# Single-residue changes in a nanobody against a Drosophila protein

The target was a protein from Drosophila melanogaster, or possibly one domain of it.

Target sequence: MAPKFNNSADVLTLNIVDLRKIVPPAEIECLEQKKRNEEELKAEREDIHVKLNKTLQRLIRVDDQLEVDRISDQEYRYLESLRRRMSLRHQLLAERLVRVGSRLARAKFELSKLETAIYENLLNRGLI

Starting nanobody, numbered sequentially rather than by an antibody scheme: EVQLVESGGGLVQAGGSLRLSCVASGITDSDSIMAWYRQPPGNERDWVATIHKNTKLYADSVKGRFTVSRDNAKNTLYLQMNSLEPEDTATYYCWDLDNEIWGQGTLVTVSS

Predicted starting complex, target first:
């Protein structure tokens, strides 16, 4: 026996063409816009995550190089300058991650709120 | 199924010290990138420190006062906070970058 839908999110994962038959077009457009916004924020979060990992791998190598015996004064100064620039990049990415996470949480809340409203309206009208 | 639990927060006078702990449950390998963040009352969450292997990074506001460390045998991340200032008052969170999870937070209040 096929699984039954148990909540508003399950119902609204149906084919959008089916929803267009029973949900006003303006609400469908709003739903699609909120879904796109959530996906864009997820993509931005993943991009930041990748960049954070890359930055940290480079910082690890810089720290390993700073530990080498007989490092020249010139090489030491270069590595310390690079470490400072990479550390700033890490800080900026780490702070962006929190901002994107907050925006994503808000986007998820707004999408869930709209889905619940649509689900309740359809339920009250006997359409589901 | 990784969970992070912070502890060690409390009320302390300016100039004092606290050590925060973050215990990871579940399977967390020693190569995880771990970080401390803090959220001052009424403000956004700010980055404090990151640790991965031997590399430790600190926000300018805490350099020289805070030390991040990790005990892999205990799956525990630490933040040693010295010379605390009232501006350090915040809820402190640990973060596992690779699993993208936060702990629940532990409140630190520094009174003048």
């Amino acid at each position: 026996m096929a699984p039954k839908f148990n909540n508003s999110a399950d119902v609204l994962t149906l084919n959008i063409v089916d929803l267009r038959k029973i949900v006003p077009p303006a609400e469908i457009e709003c739903l699609e816009q909120k879904k796109r916004n959530e996906e864009e924020l997820k993509a931005e979060r993943e991009d930041i995550h990748v960049k954070l990992n890359k930055t940290l791998q480079r910082l690890i190598r810089v720290d390993d190089q700073l530990e080498v015996d007989r490092i020249s004064d010139q090489e030491y100064r270069y590595l310390e300058s690079l470490r400072r620039r990479m550390s700033l990049r890490h800080q900026l990415l780490a702070e962006r991650l929190v901002r994107v996470g907050s925006r994503l949480a808000r986007a998820k809340f707004e999408l869930s709120k709209l889905e619940t409203a649509i689900y309740e309206n359809l339920l009250n009208r006997g359409l589901i | 199924e990784v969970q992070l639990v912070e502890s060690g927060g409390g009320l302390v006078q300016a100039g004092g010290s606290l050590r925060l702990s973050c215990v990871a449950s579940g399977i967390t390998d020693s190569d995880s990138i771990m970080a401390w963040y803090r959220q001052p009352p009424g403000n956004e969450r700010d980055w404090v420190a990151t640790i991965h292997k031997n590399t430790k990074l600190y926000a300018d506001s805490v350099k020289g006062r805070f030390t991040v460390s990790r005990d892999n045998a205990k799956n525990t991340l630490y933040l040693q906070m010295n010379s605390l200032e009232p501006e350090d008052t915040a809820t402190y969170y640990c973060w596992d970058l690779d699993n993208e999870i936060w702990g629940q937070g532990t409140l630190v209040t520094v009174s003048s």

All structures and changes in binding were predicted computationally, and none was confirmed by measurement.

## 1. E100L

The predicted verdict on E100L, in the binder's CDR3 loop, was essentially unchanged binding. Glu100 had formed a salt bridge with target Arg45 and rested against His49, but it also lay near the like charge of Glu46. Leucine kept only the His49 contact, so relief from repulsion may have offset the lost attraction. The starting sequence remained the working design.

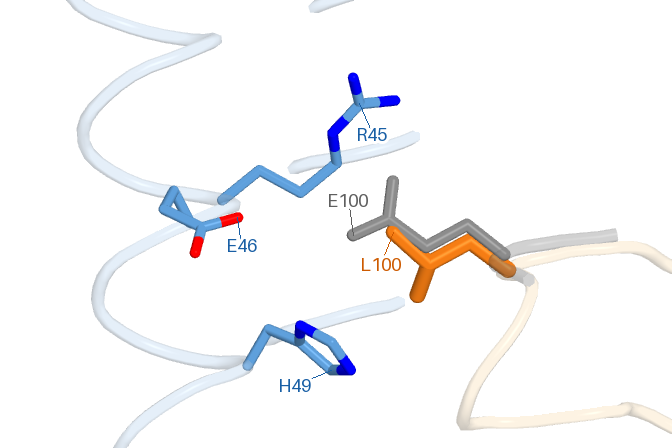
E100L, with the old side chain in gray, the new one in orange, and target Arg45, Glu46 and His49 in blue. Each close-up shows one of several predicted models, with close polar atoms joined by dashes; a bond that most other predictions lack is treated as absent in the text.

## 2. E100H

When E100H was modeled, it appeared to impair binding. Histidine lay against target Arg45 and His49 but formed no salt bridge. Since leucine had given up the same bridge without penalty, the contacts did not fully explain the decline. Glu100 was retained.

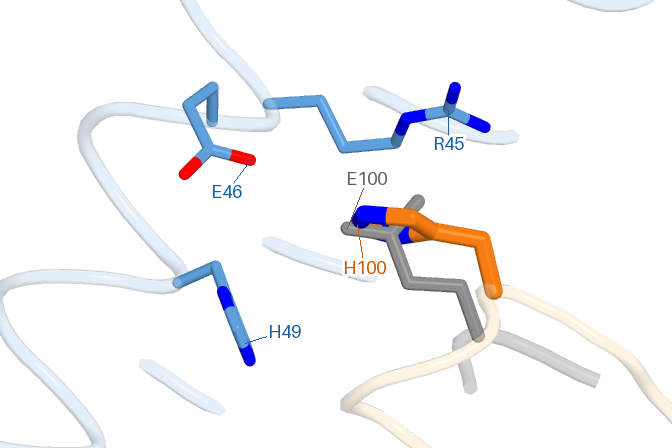
E100H beside target Arg45, Glu46 and His49.

## 3. L57S

Swapping in L57S, in CDR2, was predicted to leave the nanobody a far weaker binder. Leu57 had nestled against target Leu59 and His90, joining two helical stretches, whereas the serine variant could not be placed reliably on the target. A small hydroxyl side chain probably could not replace that nonpolar surface, and Leu57 stayed.

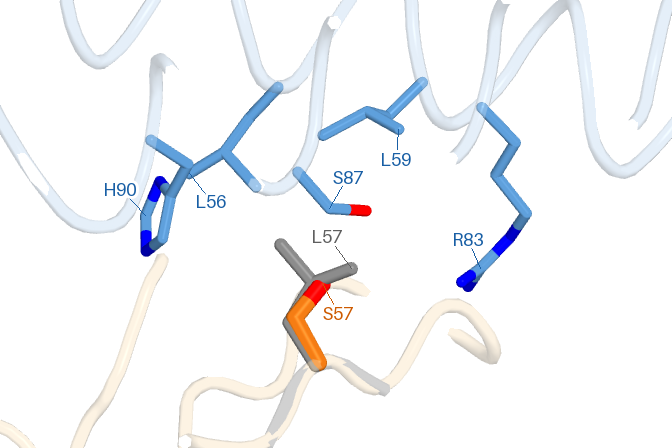
L57S laid onto the working design's pose, with target Leu56, Leu59, Arg83, Ser87 and His90.

## 4. T50G

The binder with T50G, also in CDR2, was expected to bind less avidly than the working design. Thr50 had touched target Leu56 and His90 and hydrogen-bonded to the latter. With glycine, the binding geometry became uncertain. Loss of the side chain, perhaps with added backbone flexibility, was a plausible cause, and the change was dropped.

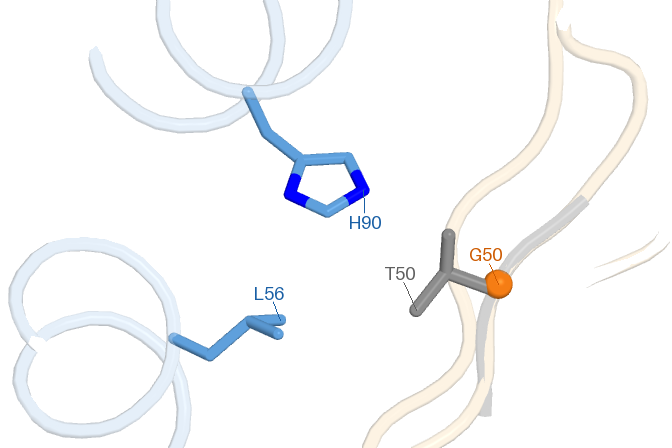
T50G laid onto the working design's pose, with target Leu56 and His90.

## 5. T50S

For T50S, the computed verdict was about the same binding. Serine preserved both the hydrogen bond and the packing with target His90. It lost the contact with target Leu56, while binder Ile33 gained one with target Asn53. Set beside glycine, this suggested that threonine's hydroxyl mattered more than its methyl group. The working design kept Thr50.

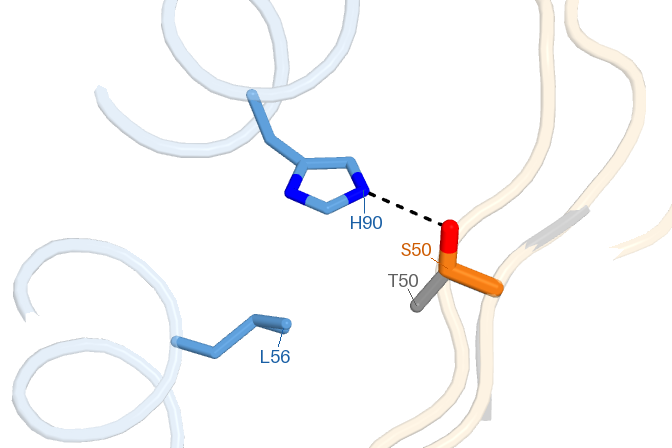
T50S beside target Leu56 and His90.

## 6. T55V

Modeling T55V, in CDR2, indicated enhanced binding. Thr55 had hydrogen-bonded to target Asp63. Valine, similar in shape but with a methyl in place of the hydroxyl, settled against target Leu59 and Ile60 instead. Burying these nonpolar surfaces was probably worth more than a hydrogen bond for which water could compete. T55V entered the working design.

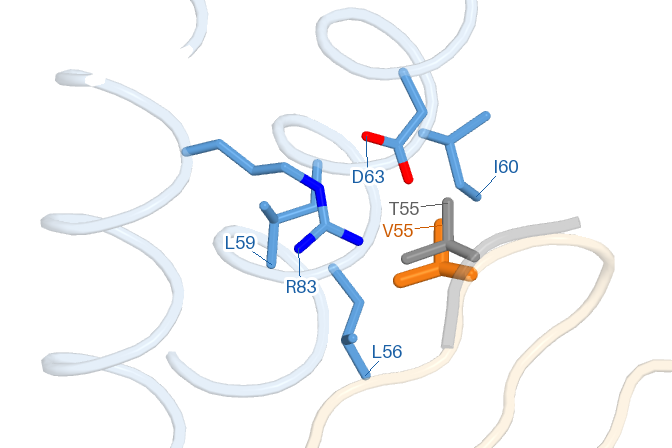
T55V among target Leu56, Leu59, Ile60, Asp63 and Arg83.

## 7. L57Q

Introducing L57Q alongside Val55 gave a much weaker binder in the prediction. Leu57 had still been lodged against target Leu59 and His90, and no dependable arrangement emerged with glutamine. Because glutamine has ample length, its polar amide was a likelier problem than lack of reach. The change was discarded.

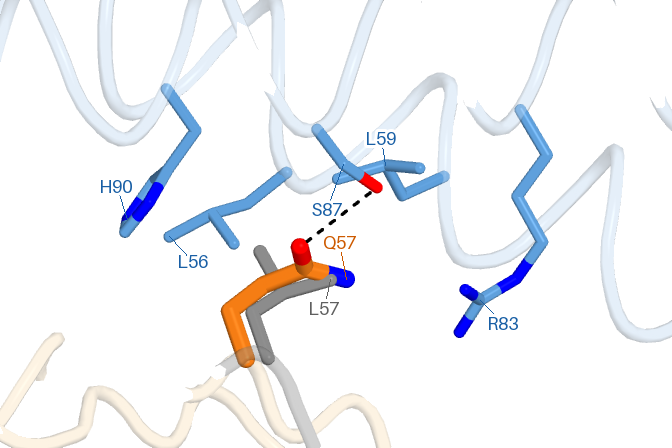
L57Q among target Leu56, Leu59, Arg83, Ser87 and His90.

## 8. E100L with Val55

The binder carrying E100L together with Val55 was expected to bind far less avidly than the working design. There, Glu100 had made its salt bridge to target Arg45 and both touched and hydrogen-bonded to His49, without the close approach to Glu46. The leucine variant had no well-defined placement.

The same change had been neutral in the starting sequence. Glutamate may have become more costly to lose once it was better seated, a reminder that tolerance in one background need not transfer to another. Glu100 was kept.

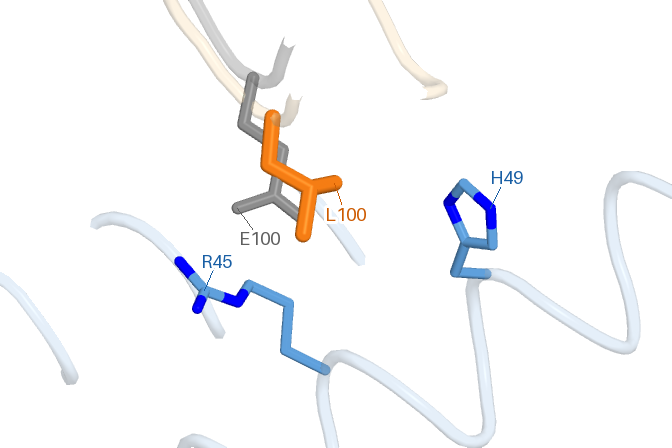
E100L beside target Arg45 and His49.

## 9. L57F

The prediction for L57F was greatly reduced binding. Leucine's fit against target Leu59 and His90 gave way to an uncertain complex. Phenylalanine is also nonpolar, so hydrophobicity alone seemed insufficient, and its larger, flat ring may have been the wrong shape for the space. Leu57 remained.

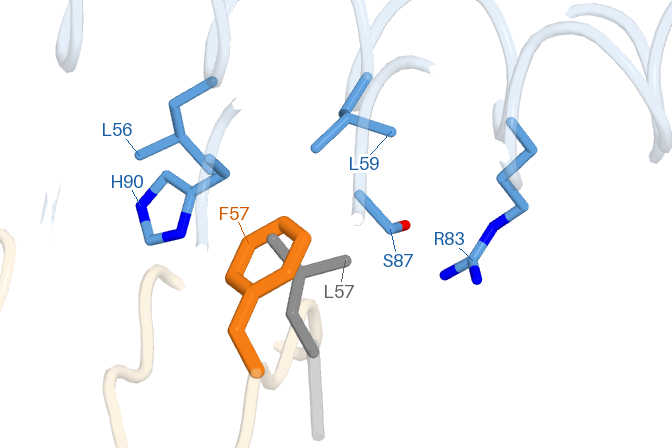
L57F among target Leu56, Leu59, Arg83, Ser87 and His90.

## 10. K53R

As modeled, the CDR2 change K53R appeared to impair binding severely. Lysine had only grazed target Ile60, and arginine did the same while preserving the positive charge. The contacts did not explain so large an effect. The working design kept Lys53.

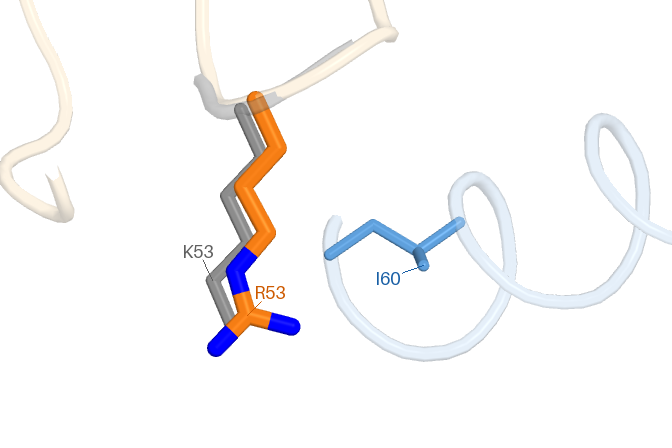
K53R beside target Ile60.

## 11. L57D

Swapping in L57D left a far weaker predicted binder, with no trustworthy position on the target. Aspartate would put a short, charged side chain where leucine had met target Leu59 and His90. Stripping water from a carboxylate is costly, and that probably compounded the loss of nonpolar contact. The change was not retained.

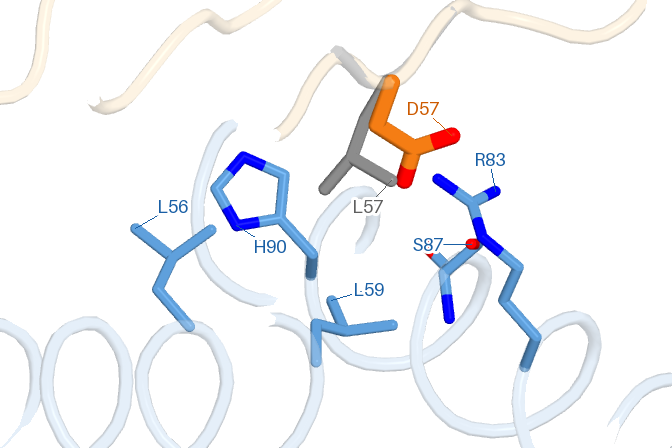
L57D laid onto the working design's pose, with target Leu56, Leu59, Arg83, Ser87 and His90.

## 12. T50N

With T50N, the binder was computed to bind much less avidly than the working design. Thr50 had lain against target His90 and hydrogen-bonded to it, while the variant's binding mode was unresolved. Asparagine can also form hydrogen bonds, but its bulkier amide may not have matched the geometry of a threonine or serine hydroxyl. Thr50 stayed.

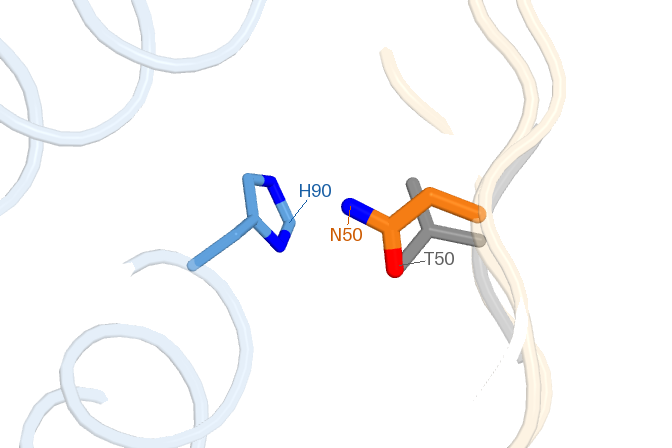
T50N beside target His90.

## 13. N54D

The computed verdict on N54D, in CDR2, was sharply reduced binding. Asn54 had made only glancing contact with target Ile60, Asp63 and Asp64, and the aspartate variant could not be positioned with confidence. The change preserved size but added negative charge next to acidic residues, making repulsion a likely explanation. It was not carried forward.

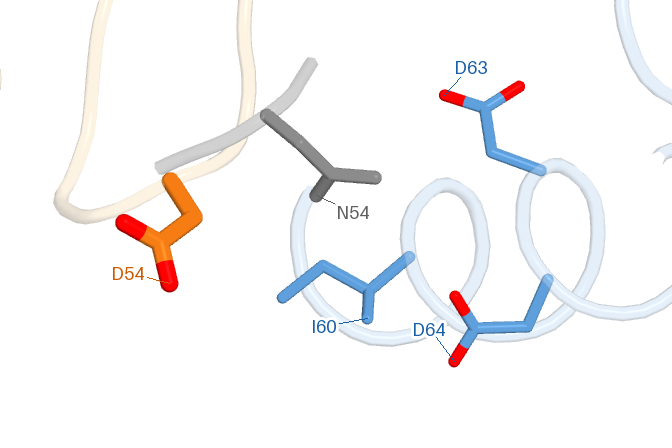
N54D beside target Ile60, Asp63 and Asp64.

## 14. E100R

When E100R was modeled, binding appeared greatly impaired. Glutamate had engaged target Arg45 and His49, but arginine yielded no convincing complex. Reversing the charge would remove the salt bridge and could set the new side chain in opposition to Arg45. The working design kept Glu100.

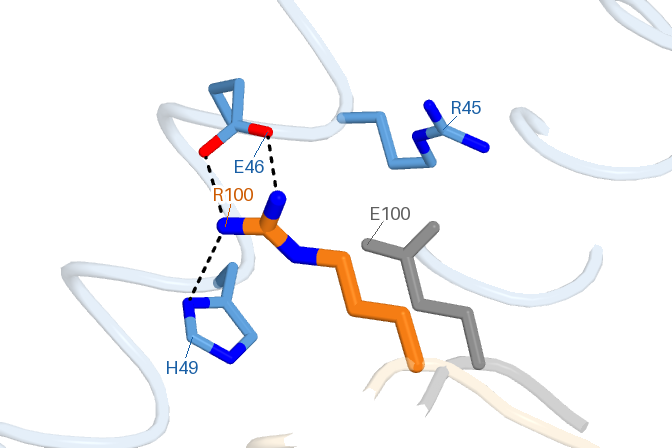
E100R beside target Arg45, Glu46 and His49.

## 15. N54K

Introducing N54K was predicted to make the nanobody a stronger binder. Where asparagine had merely brushed the surface, lysine formed salt bridges with target Asp64 and Glu67. Its length and positive charge apparently suited this acidic stretch of helix, consistent with the opposite result for aspartate. N54K joined T55V in the working design.

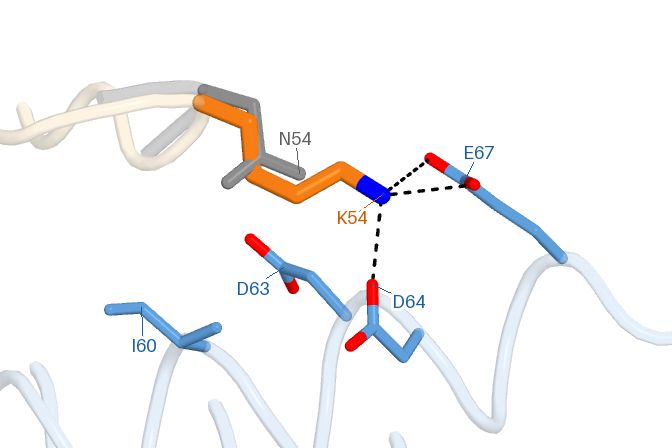
N54K among target Ile60, Asp63, Asp64 and Glu67.

## 16. L57K

The binder with L57K was expected to bind far less avidly than the updated working design. Leucine had retained its contacts with target Leu59 and His90, whereas lysine left the placement in doubt. A charge that helped at binder position 54 was probably hard to bury at this more hydrophobic site. Leu57 was kept.

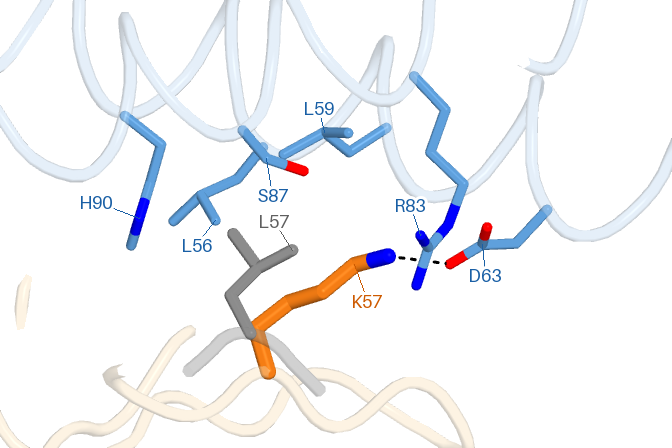
L57K among target Leu56, Leu59, Asp63, Arg83, Ser87 and His90.

## 17. T50N with Lys54 and Val55

In this background, the predicted verdict on T50N was again greatly reduced binding. Thr50 had still touched and hydrogen-bonded to target His90, and asparagine again gave no reliable arrangement. The salt bridges from binder Lys54 apparently could not compensate for a poor fit here, and the change was dropped.

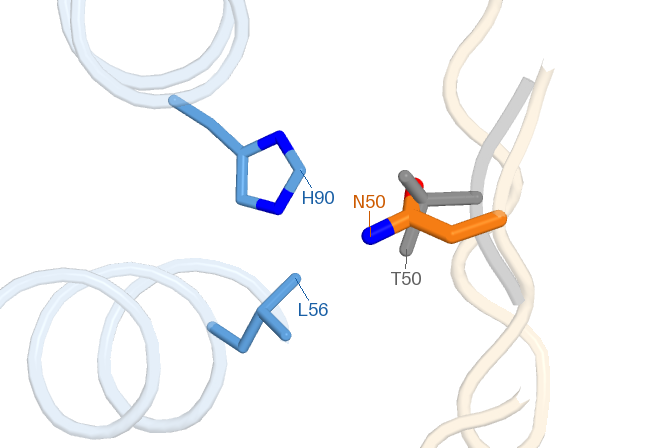
T50N beside target Leu56 and His90.

## 18. T50I

Modeling T50I pointed to severely impaired binding, with an uncertain orientation on the target. Isoleucine branches like threonine but is larger and lacks the hydroxyl for bonding to target His90. Either difference could have contributed, in keeping with a preference for a small hydroxyl side chain. Thr50 remained.

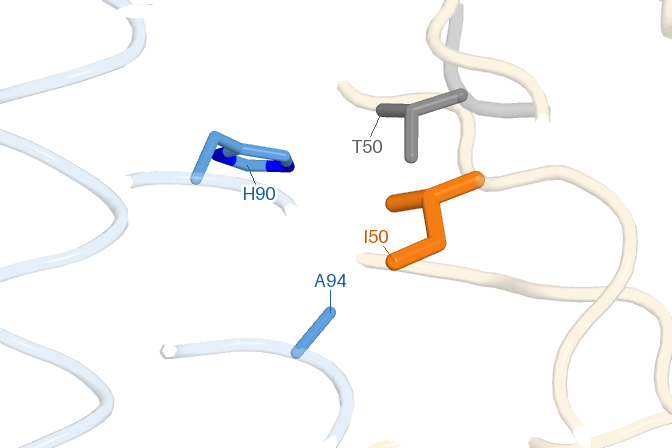
T50I beside target His90 and Ala94.

## What the predictions favored

The best design carried N54K and T55V. It was predicted to bind far better than the starting nanobody, and its interface was modeled with confidence.

Final sequence: EVQLVESGGGLVQAGGSLRLSCVASGITDSDSIMAWYRQPPGNERDWVATIHKKVKLYADSVKGRFTVSRDNAKNTLYLQMNSLEPEDTATYYCWDLDNEIWGQGTLVTVSS

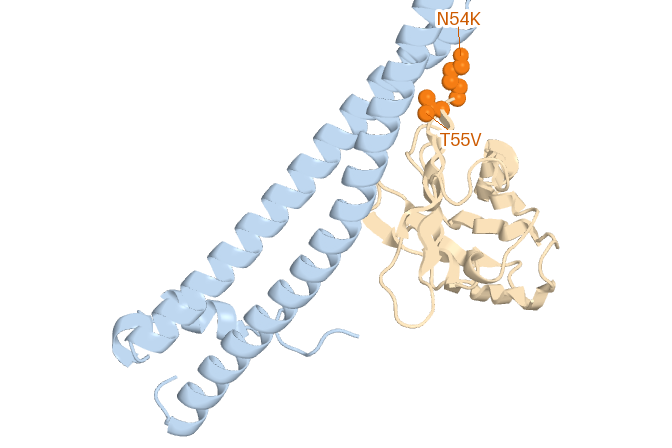
The whole final complex, with the target in pale blue, the binder in pale orange, and the side chains changed by N54K and T55V as orange spheres.

In the final model, the binder's framework covered one helical stretch of the target: Tyr37 met Ala94 and Val98, Trp47 met His90, Gln91 and Ala94, and Trp102 met Val98. From the binder's loops, Ile33 and His52 touched target Leu56, His52 hydrogen-bonded to target Gln57, Trp95 lay against target Leu97, and Leu97 against target His49. These binder positions were never varied, so their preferences remained untested.

In the binder's CDR2, the predictions favored a long, positive side chain at 54 facing target Asp64 and Glu67, and a compact nonpolar one at 55 against target Leu59 and Ile60. They also favored leucine at 57 against target Leu59 and His90, and a small hydroxyl side chain at 50 for the bond to His90. In CDR3, glutamate at 100 was preferred opposite target Arg45 and His49, most clearly once Val55 was present.

The predictions disfavored negative charge at binder position 54, polar, charged or aromatic replacements at 57, and glycine or larger side chains at 50. They also argued against histidine or arginine at 100, leucine there alongside Val55, and, for reasons the contacts did not reveal, arginine at 53.